A binder to phosphoenolpyruvate--glycerone phosphotransferase, from the Terrabacteria group, faces a surface of mixed chemistry at the site considered here. Methionine, valine and isoleucine side chains lie along the target's helices, close to glutamates, glutamines and loops with exposed backbone. Covering the nonpolar groups can favor association, but any polar group covered along with them gives up water and needs a new partner. The structures and outcomes described here all came from computation, and none was measured.

The target sequence was: MTVSLVIVSHSERLAHGVAELAGQMAQGEVTIAVAGGSADGSLGTSIDKVMDALQQANSPDGTLVLLDLGSAVMTTEMAIEALAPEQAERIKISSAPLVEGAVIAAVEASTGSNLDEVAQAAEGAVMVPKVRDKESE

The starting design, a 92-residue minibinder, was: QNASELMRAAFALMKAIEKAIDKITDEKKKAKKRTWLRKAQIKAKKSQDPDRLMMLYWLLYYLLKYVRKLVGDDDDEDKDEDDDDEEERDDQ

Structure prediction before any mutation:
């Protein structure tokens, strides 16, 4: 068992795309579930989809949730509150950038890191700029 | 040309990551991170696709920064890859 990931996004396709990339980097050793879009698949979030993803990804080692936009935080918190307390206490919501955070979290989880370590690794993505400072031509 | 330079840069990053992993004290975590790194090396050698190599390069660059921070960083053993450019631009 390893730390699992849940990708919450306002876009169903974005959630799947992020899960695909992160799963490739984890090399098939981490459970990644998705909750993308409204109930009918249009843009938005769904508490029921998040609850289903959290139950699918339930792990004794815990679950890290990654979000596309901060407006998904409330939906995710409501879904967590609907779960049994034992499961809810093993879930962390990450403030990491979605794509970079999910990739780094998947790698860390696949190498046996615990929930706090996986969360810290994902959070660190915010400190690394996508565009490197350069003076070369 | 461009792919060749990306491959060299990716392997240089993998060497640096391996050195940082060696400083991990938890032997089980160290072994698993070494296994992940070796799988990444194999995939890099098989790929030949410049787009996949660029994606790998970015991931490795990010992981190096993270792993060094995690283990307390060893890049300042009197040698950093680019600590000798003080004479390069501003001082000469």
């Amino acid at each position: 068992m390893t730390v699992s990931l849940v990708i919450v996004s306002h876009s169903e396709r974005l959630a799947h795309g992020v899960a695909e990339l992160a799963g490739q980097m984890a090399q098939g050793e981490v459970t990644i579930a998705v909750a993308g879009g409204s109930a009918d698949g249009s843009l938005g979030t769904s508490i029921d989809k998040v609850m289903d993803a959290l139950q699918q990804a339930n792990s004794p080692d815990g679950t890290l949730v990654l979000l596309d936009l901060g407006s998904a935080v409330m939906t995710t918190e409501m879904a967590i509150e609907a779960l049994a307390p034992e499961q809810a206490e093993r879930i962390k919501i990450s403030s990491a950038p979605l794509v970079e955070g999910a990739v780094i979290a998947a790698v860390e989880a696949s190498t046996g890191s615990n929930l706090d370590e996986v969360a810290q690794a994902a959070e660190g993505a915010v400190m690394v700029p996508k565009v490197r400072d350069k003076e070369s031509e | 040309q461009n792919a060749s330079e990306l491959m060299r840069a990716a392997f240089a990053l993998m060497k640096a990551i391996e050195k940082a992993i060696d400083k991990i004290t938890d032997e089980k975590k160290k072994a698993k991170k070494r296994t992940w790194l070796r799988k990444a090396q194999i995939k890099a050698k098989k790929s030949q696709d410049p787009d996949r190599l660029m994606m790998l390069y970015w991931l490795l660059y990010y992981l190096l920064k993270y792993v060094r921070k995690l283990v307390g960083d060893d890049d300042d053993e009197d040698k950093d890859e680019d600590d000798d450019d003080e004479e390069e631009r501003d001082d000469q």

The binder met the target through its second and third helices. On helix 2, W36 lay against the target's Q27, V107 and T111 and hydrogen-bonded to the backbone of its M25, while binder K29 and K33 formed salt bridges with target E117 and E108, respectively. On helix 3, L59, Y62, L63 and Y66 covered a stretch that included target M25, I104, V107 and A121. Each mutant was built on the best design so far, the incumbent, and compared with it. All changes refer to the binder.

The mutant combining W36L, K39R, L59K and Y62L looked, in prediction, like a far worse binder than the incumbent, which was still the starting design. It could not be placed reliably on the target. The changes removed two aromatic rings along with their hydrogen bonds to the target backbone, and put a charge where leucine had touched target M25. Any of these could have been costly.

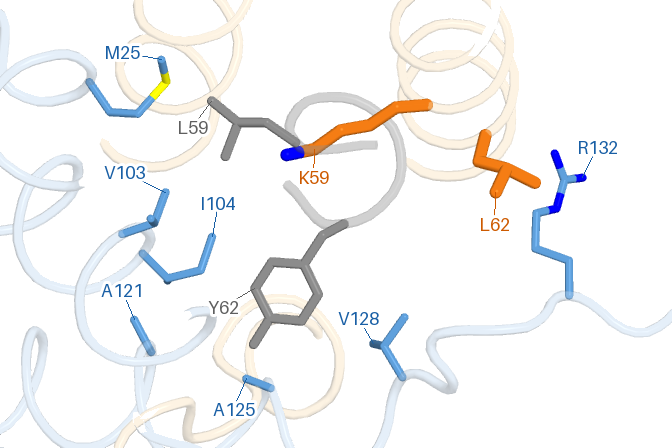
Y62L and L59K, laid onto the earlier design's pose near target M25, I104 and V128, with old side chains gray, new ones orange and target residues blue. These views use one predicted model apiece and draw its polar contacts as dashes; a bond that most other predictions lack is treated as absent in the text.

According to the prediction, E27K, K33Y and W36F together made the binder much worse at holding the target. No dependable binding mode emerged. Binder E27 had made no lasting contact, so the likelier causes lay elsewhere: tyrosine could not reproduce the salt bridge to target E108, and phenylalanine lacks the indole NH with which tryptophan donates a hydrogen bond.

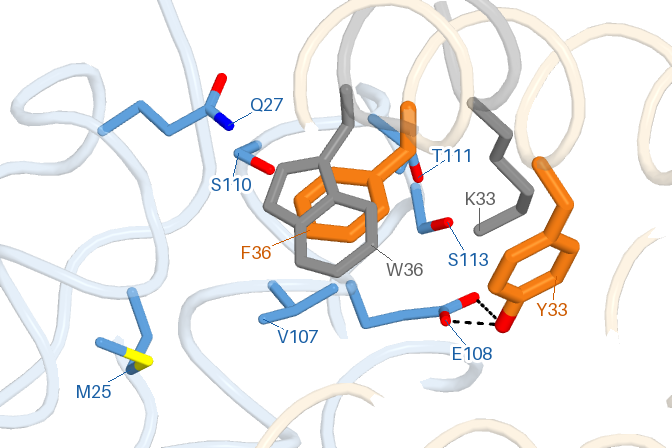
W36F and K33Y beside target M25, Q27, V107, E108 and T111.

Against the incumbent, W36K with K39A, M55K and W58H was computed to bind far more weakly. Its position on the target was uncertain. Lysines replaced both the broad tryptophan ring and a methionine that had grazed target L21 and M25, plausibly bringing charge too near nonpolar surface. Smaller side chains also took over the contacts with target Q27 and E100.

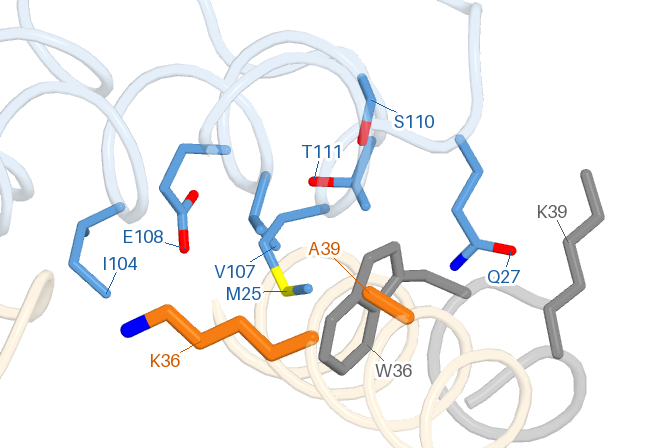
W36K and K39A, laid onto the earlier design's pose near target M25, Q27, V107 and T111.

The mutant with K39R, L63V and K69L was predicted to bind more tightly, and became the incumbent. On helix 2, arginine kept the lysine's contact with target Q27 and added a salt bridge to target E29. On helix 3, L69 reached target M127, where lysine had found no regular partner, while V63 only brushed the target's M25 and V107. The binder also settled differently, bringing its K43 and R52 to target Q24. The new ion pair and nonpolar contact were both plausible gains, but could not be separated.

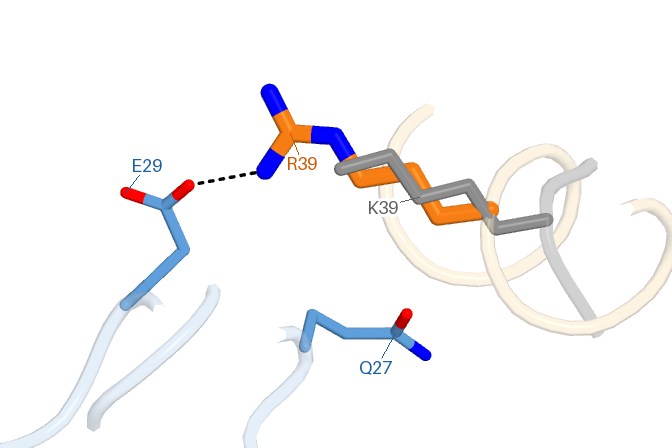
K39R beside target Q27 and E29.

K32R, M55R, L59Y and D76N gave a mutant that was predicted to be much the poorer binder. It had no trustworthy placement. In the incumbent, M55 rested against target L21 and Q24, and L59 against target Q24, M25 and V103. A charged arginine and a bulky tyrosine may both have fitted this largely nonpolar area badly.

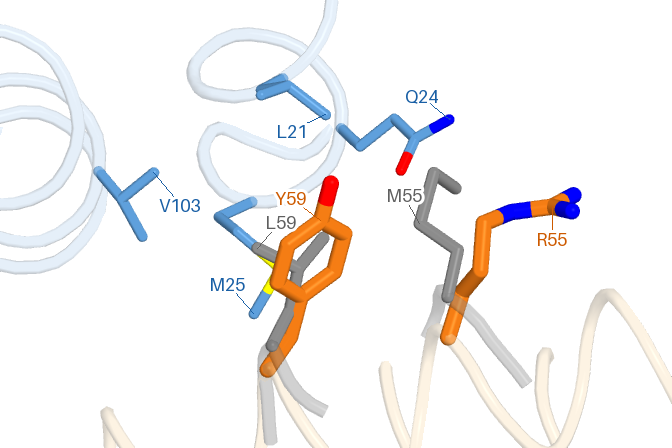
L59Y and M55R near target L21, Q24, M25 and V103.

In the prediction, K32N, Y61F and D76E left the binder no better or worse at holding the target, and the incumbent stayed. Asparagine preserved the contact with target T111 and added a hydrogen bond to its backbone. Meanwhile, position 61 lost a marginal touch on target R132, and binder R52 lost its bond to target Q24. Position 76 stayed out of contact. Small gains and losses may have cancelled.

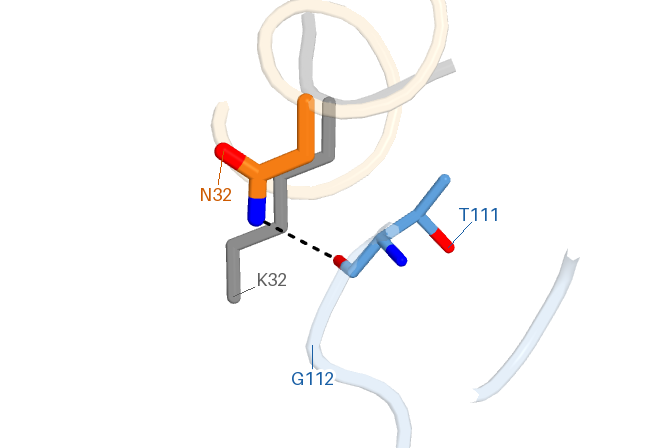
K32N beside target T111 and G112.

Relative to the incumbent, modelled binding with R39E, L59Y and Y61F was far weaker. The complex could not be modelled with confidence. Glutamate put a negative charge where arginine had paired with target E29, and tyrosine again replaced the leucine over target M25. Since Y61F had been tolerated in the preceding mutant, these two changes were the stronger suspects.

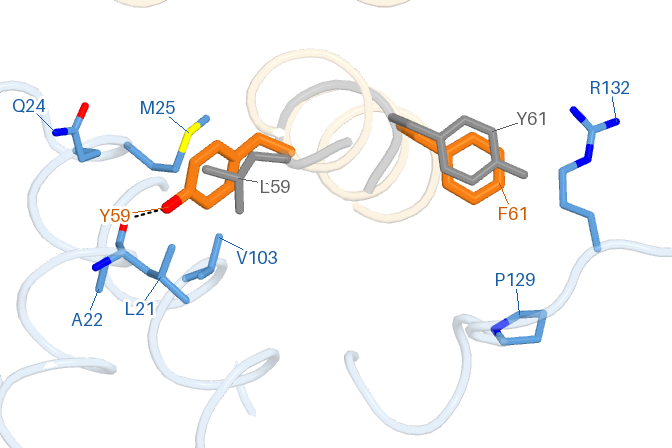
L59Y and Y61F near target M25, V103, P129 and R132.

V63T alone was expected to loosen binding. Threonine sat against target V107, where valine had lightly touched both that residue and target M25. Elsewhere, binder W36 gained a backbone hydrogen bond to target Q27, and binder R52 lost its bond to target Q24. Because threonine and valine are nearly the same shape, the result suggested a penalty for placing a hydroxyl against nonpolar side chains.

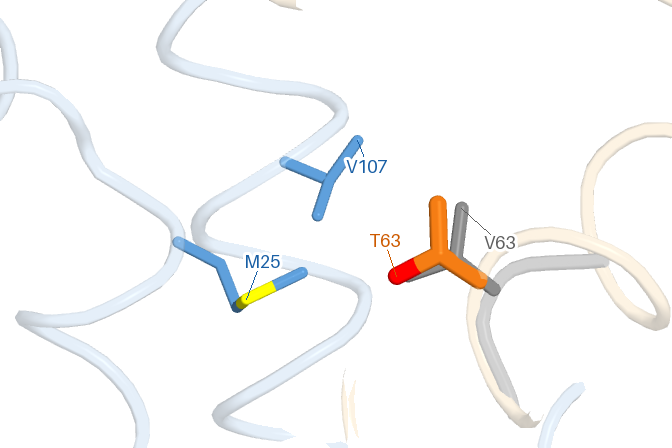
V63T beside target M25 and V107.

The Y66R mutant looked, by prediction, like a worse binder than the incumbent. Tyrosine on helix 3 had covered target I104, E108 and A121 and hydrogen-bonded to the glutamate. Arginine turned that bond into a salt bridge but left I104, and the binder moved, losing the contact between its W36 and target M25, among others. The ion pair apparently did not make up for the ring.

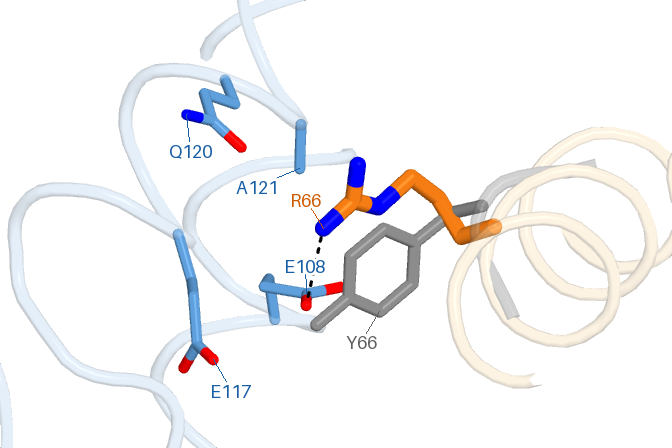
Y66R near target E108, E117 and A121, with the old binder laid onto the new pose.

According to the prediction, K32Q, W36Y and R39Y weakened the binder's hold on the target. No reliable arrangement was found. R39Y removed the charge that had paired with target E29, and W36Y put a smaller ring at the position spanning target M25, Q27, V107 and T111. Both were reasonable explanations.

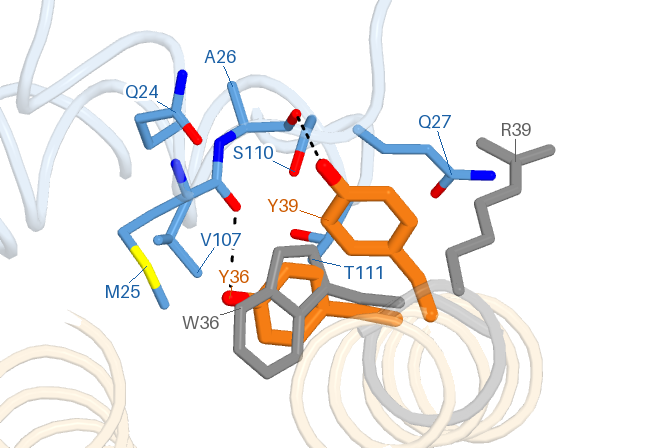
W36Y and R39Y near target M25, Q27, V107 and T111.

Compared with the incumbent, the mutant carrying L59F, Y62I and Y66F had weaker predicted binding. Its placement was also unresolved. All three new side chains were hydrophobic, but they added bulk over target M25, removed a ring from target I104 and V128, and deleted the hydroxyl facing target E108. Nonpolar character alone seemed insufficient on helix 3.

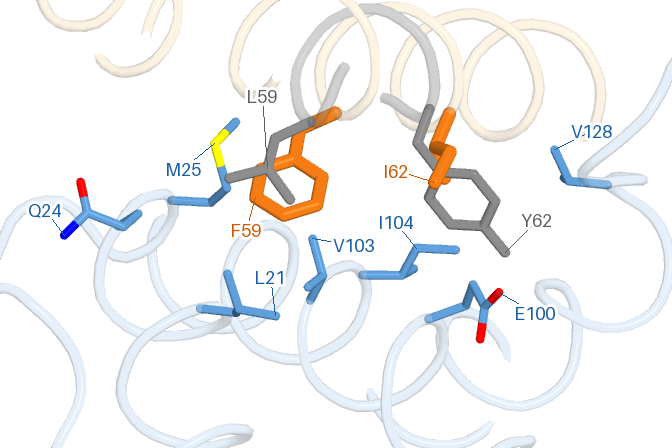
L59F and Y62I near target M25, V103, I104 and V128.

Y62F on its own was predicted to tighten binding, and was carried forward. The ring stayed against target E100, I104 and V128 and now also met target K130, while the hydrogen bond to the backbone of target A125 disappeared. That bond may not have repaid the cost of stripping water from the hydroxyl, or it may have held the ring in a less favorable position.

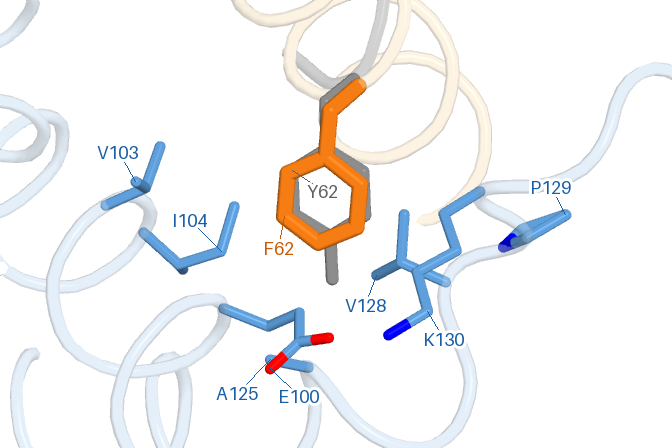
Y62F among target E100, I104, V128 and K130.

With K33Q, W36Y, A40S and F62M, the modelled mutant looked like a far worse binder. Binder Y36 kept the tryptophan's contacts, and S40 added a hydrogen bond to target Q27. However, Q33 reduced the salt bridge with target E108 to a hydrogen bond, and M62 no longer reached target V128 or K130. The salt bridges to target E117 and E29 vanished too. The new hydrogen bonds were apparently poor compensation.

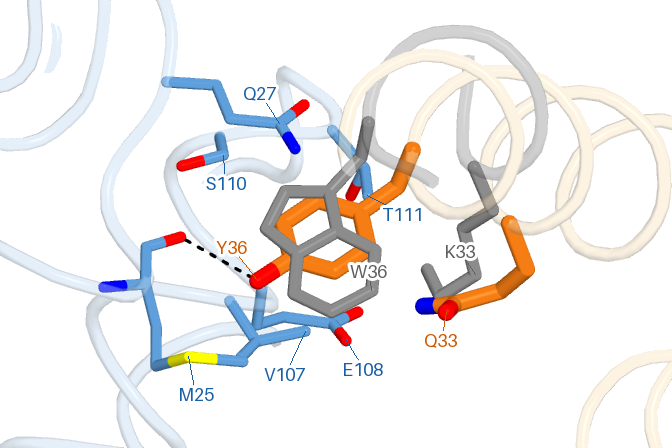
W36Y and K33Q beside target M25, Q27, V107, E108 and T111.

According to the prediction, K43Q made the binder better at holding the target, and it joined the incumbent. Lysine on helix 2 had simply leaned against target Q24, whereas glutamine hydrogen-bonded to both its side chain and its backbone. An amide can donate and accept, which probably suited this partner better than a lysine that only donates. Binder W36 also gained hydrogen bonding to target Q27, and W58 met target R132.

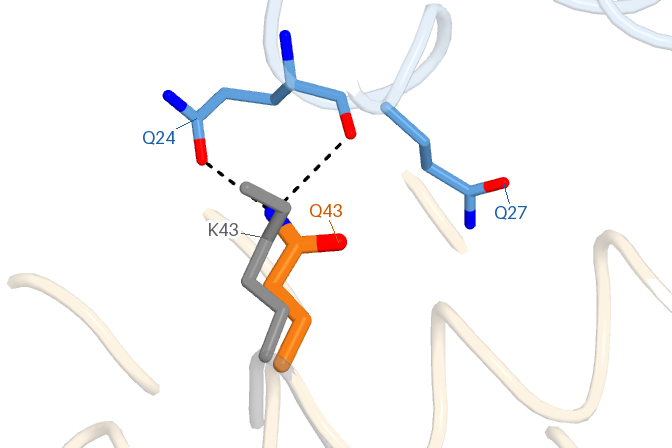
K43Q beside target Q24 and Q27.

Against the incumbent, N2S with K65N, D75L and D83P gave stronger computed binding, and all four were kept. N65 on helix 3 retained the contact with target P129 and added a hydrogen bond to its backbone. In the binder's following loop, L75 came to rest on the same proline, where aspartate had made no lasting contact. Binder R52 also bonded to target Q24. Positions 2 and 83 stayed clear of the target, so the gain plausibly arose around the proline, though no change was tested alone.

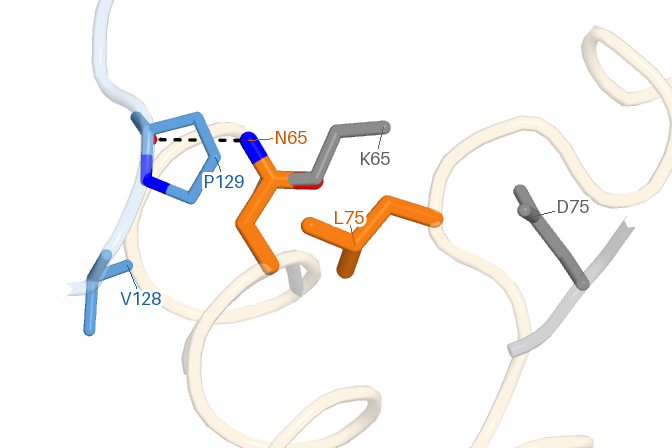
K65N and D75L beside target V128 and P129.

The mutant with R39S, Y61P and P83L was expected to bind far more loosely. Serine hydrogen-bonded to target Q27 but gave up the salt bridge to target E29. Proline lost the tyrosine's contacts with target K130 and R132, and may have distorted helix 3, while position 83 remained out of contact. The binder shifted, breaking the salt bridge between its K29 and target E117.

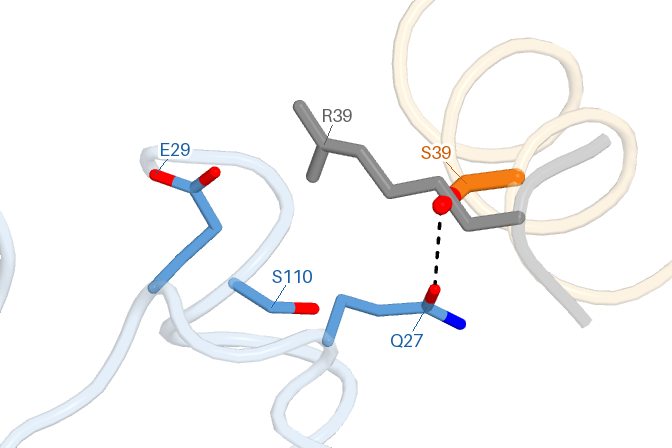
R39S near target Q27 and E29.

K29Q, L59Y and Y66F produced what looked, in the model, like a much worse binder. It had no credible binding position. These changes removed the charge paired with target E117 and the hydroxyl bonded to target E108. Like every earlier mutant with an aromatic ring at position 59, it fared poorly, although that substitution was never made alone.

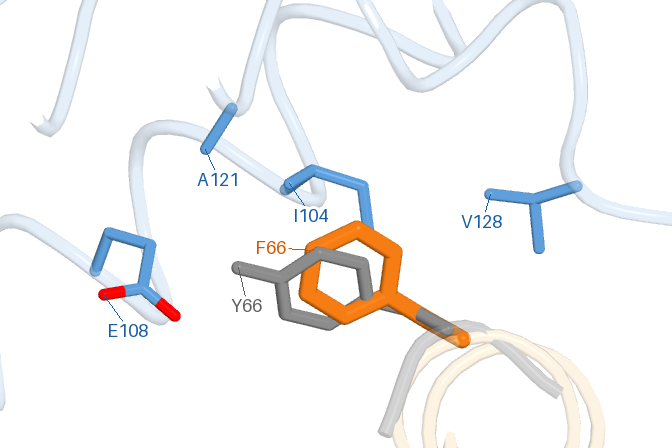
Y66F, laid onto the earlier design's pose near target I104, E108, A121 and V128.

In the prediction, K33L, L59I, F62A and L69Q greatly weakened the hold on the target. Alanine only skimmed target I104 and V128, which phenylalanine had covered. Binder L33 could not pair with target E108, I59 lost target Q24, and Q69 traded contact with target M127 and V128 for a bond to the backbone of target G124. The binder moved and its K29 took up target E108, but this apparently did not offset the lost nonpolar contact.

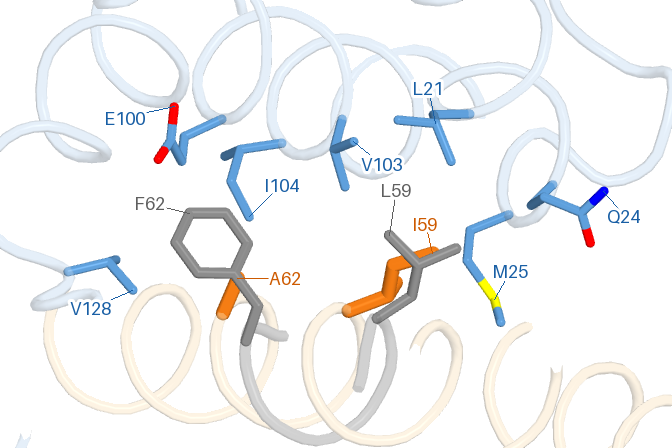
F62A and L59I near target M25, V103, I104 and V128.

Relative to the incumbent, K32R with Y57F, F62V and L75A gave weaker predicted binding. Binder R32 still touched target T111, but F57 could not hydrogen-bond to target R132, and A75 fell short of target P129. V62 kept target E100 and I104 while losing V103, V128 and K130. Again a smaller residue at position 62 accompanied a loss, though the other changes may have shared the responsibility.

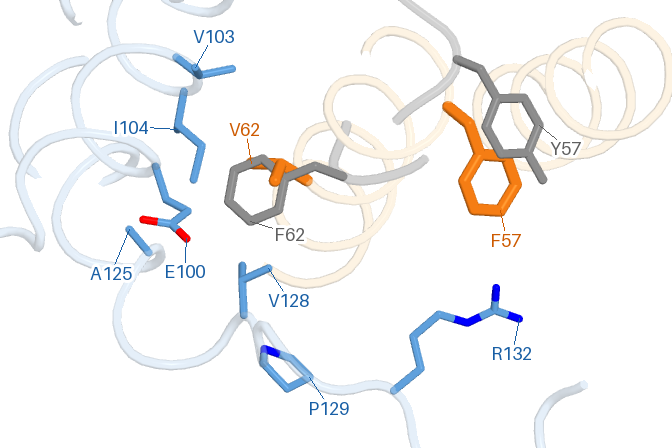
F62V and Y57F near target E100, I104, V128 and R132.

The best design overall therefore carried N2S, K39R, K43Q, Y62F, L63V, K65N, K69L, D75L and D83P. It was predicted to bind far better than the starting design, with a confidently modelled interface.

Its sequence was: QSASELMRAAFALMKAIEKAIDKITDEKKKAKKRTWLRRAQIQAKKSQDPDRLMMLYWLLYFVLNYVRLLVGDDLDEDKDEDPDDEEERDDQ

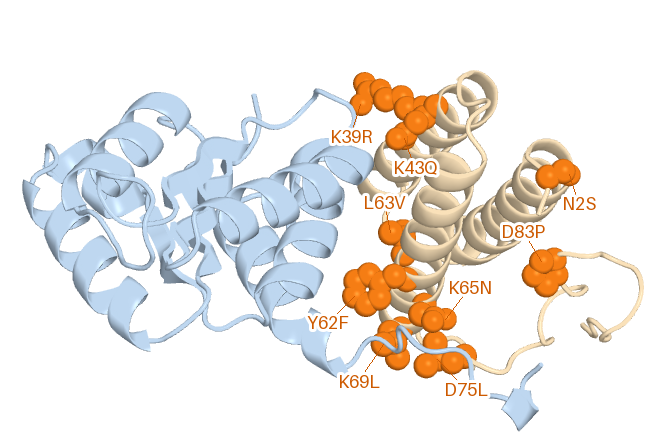
The whole final complex, with the target pale blue, the binder pale orange and the side chains that differ from the start shown as orange spheres.

Taken together, the predictions favored a closely fitted nonpolar center, with binder W36 over target M25 and V107, L59 over target M25 and V103, and F62 over target I104 and V128. Single changes supported phenylalanine over tyrosine at position 62, valine over threonine at 63, and tyrosine over arginine at 66, where the ring covered target I104 and the hydroxyl met target E108. The evidence for W36 and L59 was less direct, since every mutant that replaced them fared worse but also carried other changes.

Around that center, the predictions favored positive side chains at binder positions 29, 33 and 39, facing target E117, E108 and E29, and a glutamine at 43 for target Q24. Along the target's stretch from M127 to P129, they favored leucines at binder positions 69 and 75 and an asparagine at 65, each adopted as part of a group. They disfavored mutants that put charge or a hydroxyl on the nonpolar patch, enlarged position 59, removed the ring at 62 or gave up the surrounding salt bridges, even when new hydrogen bonds formed in exchange.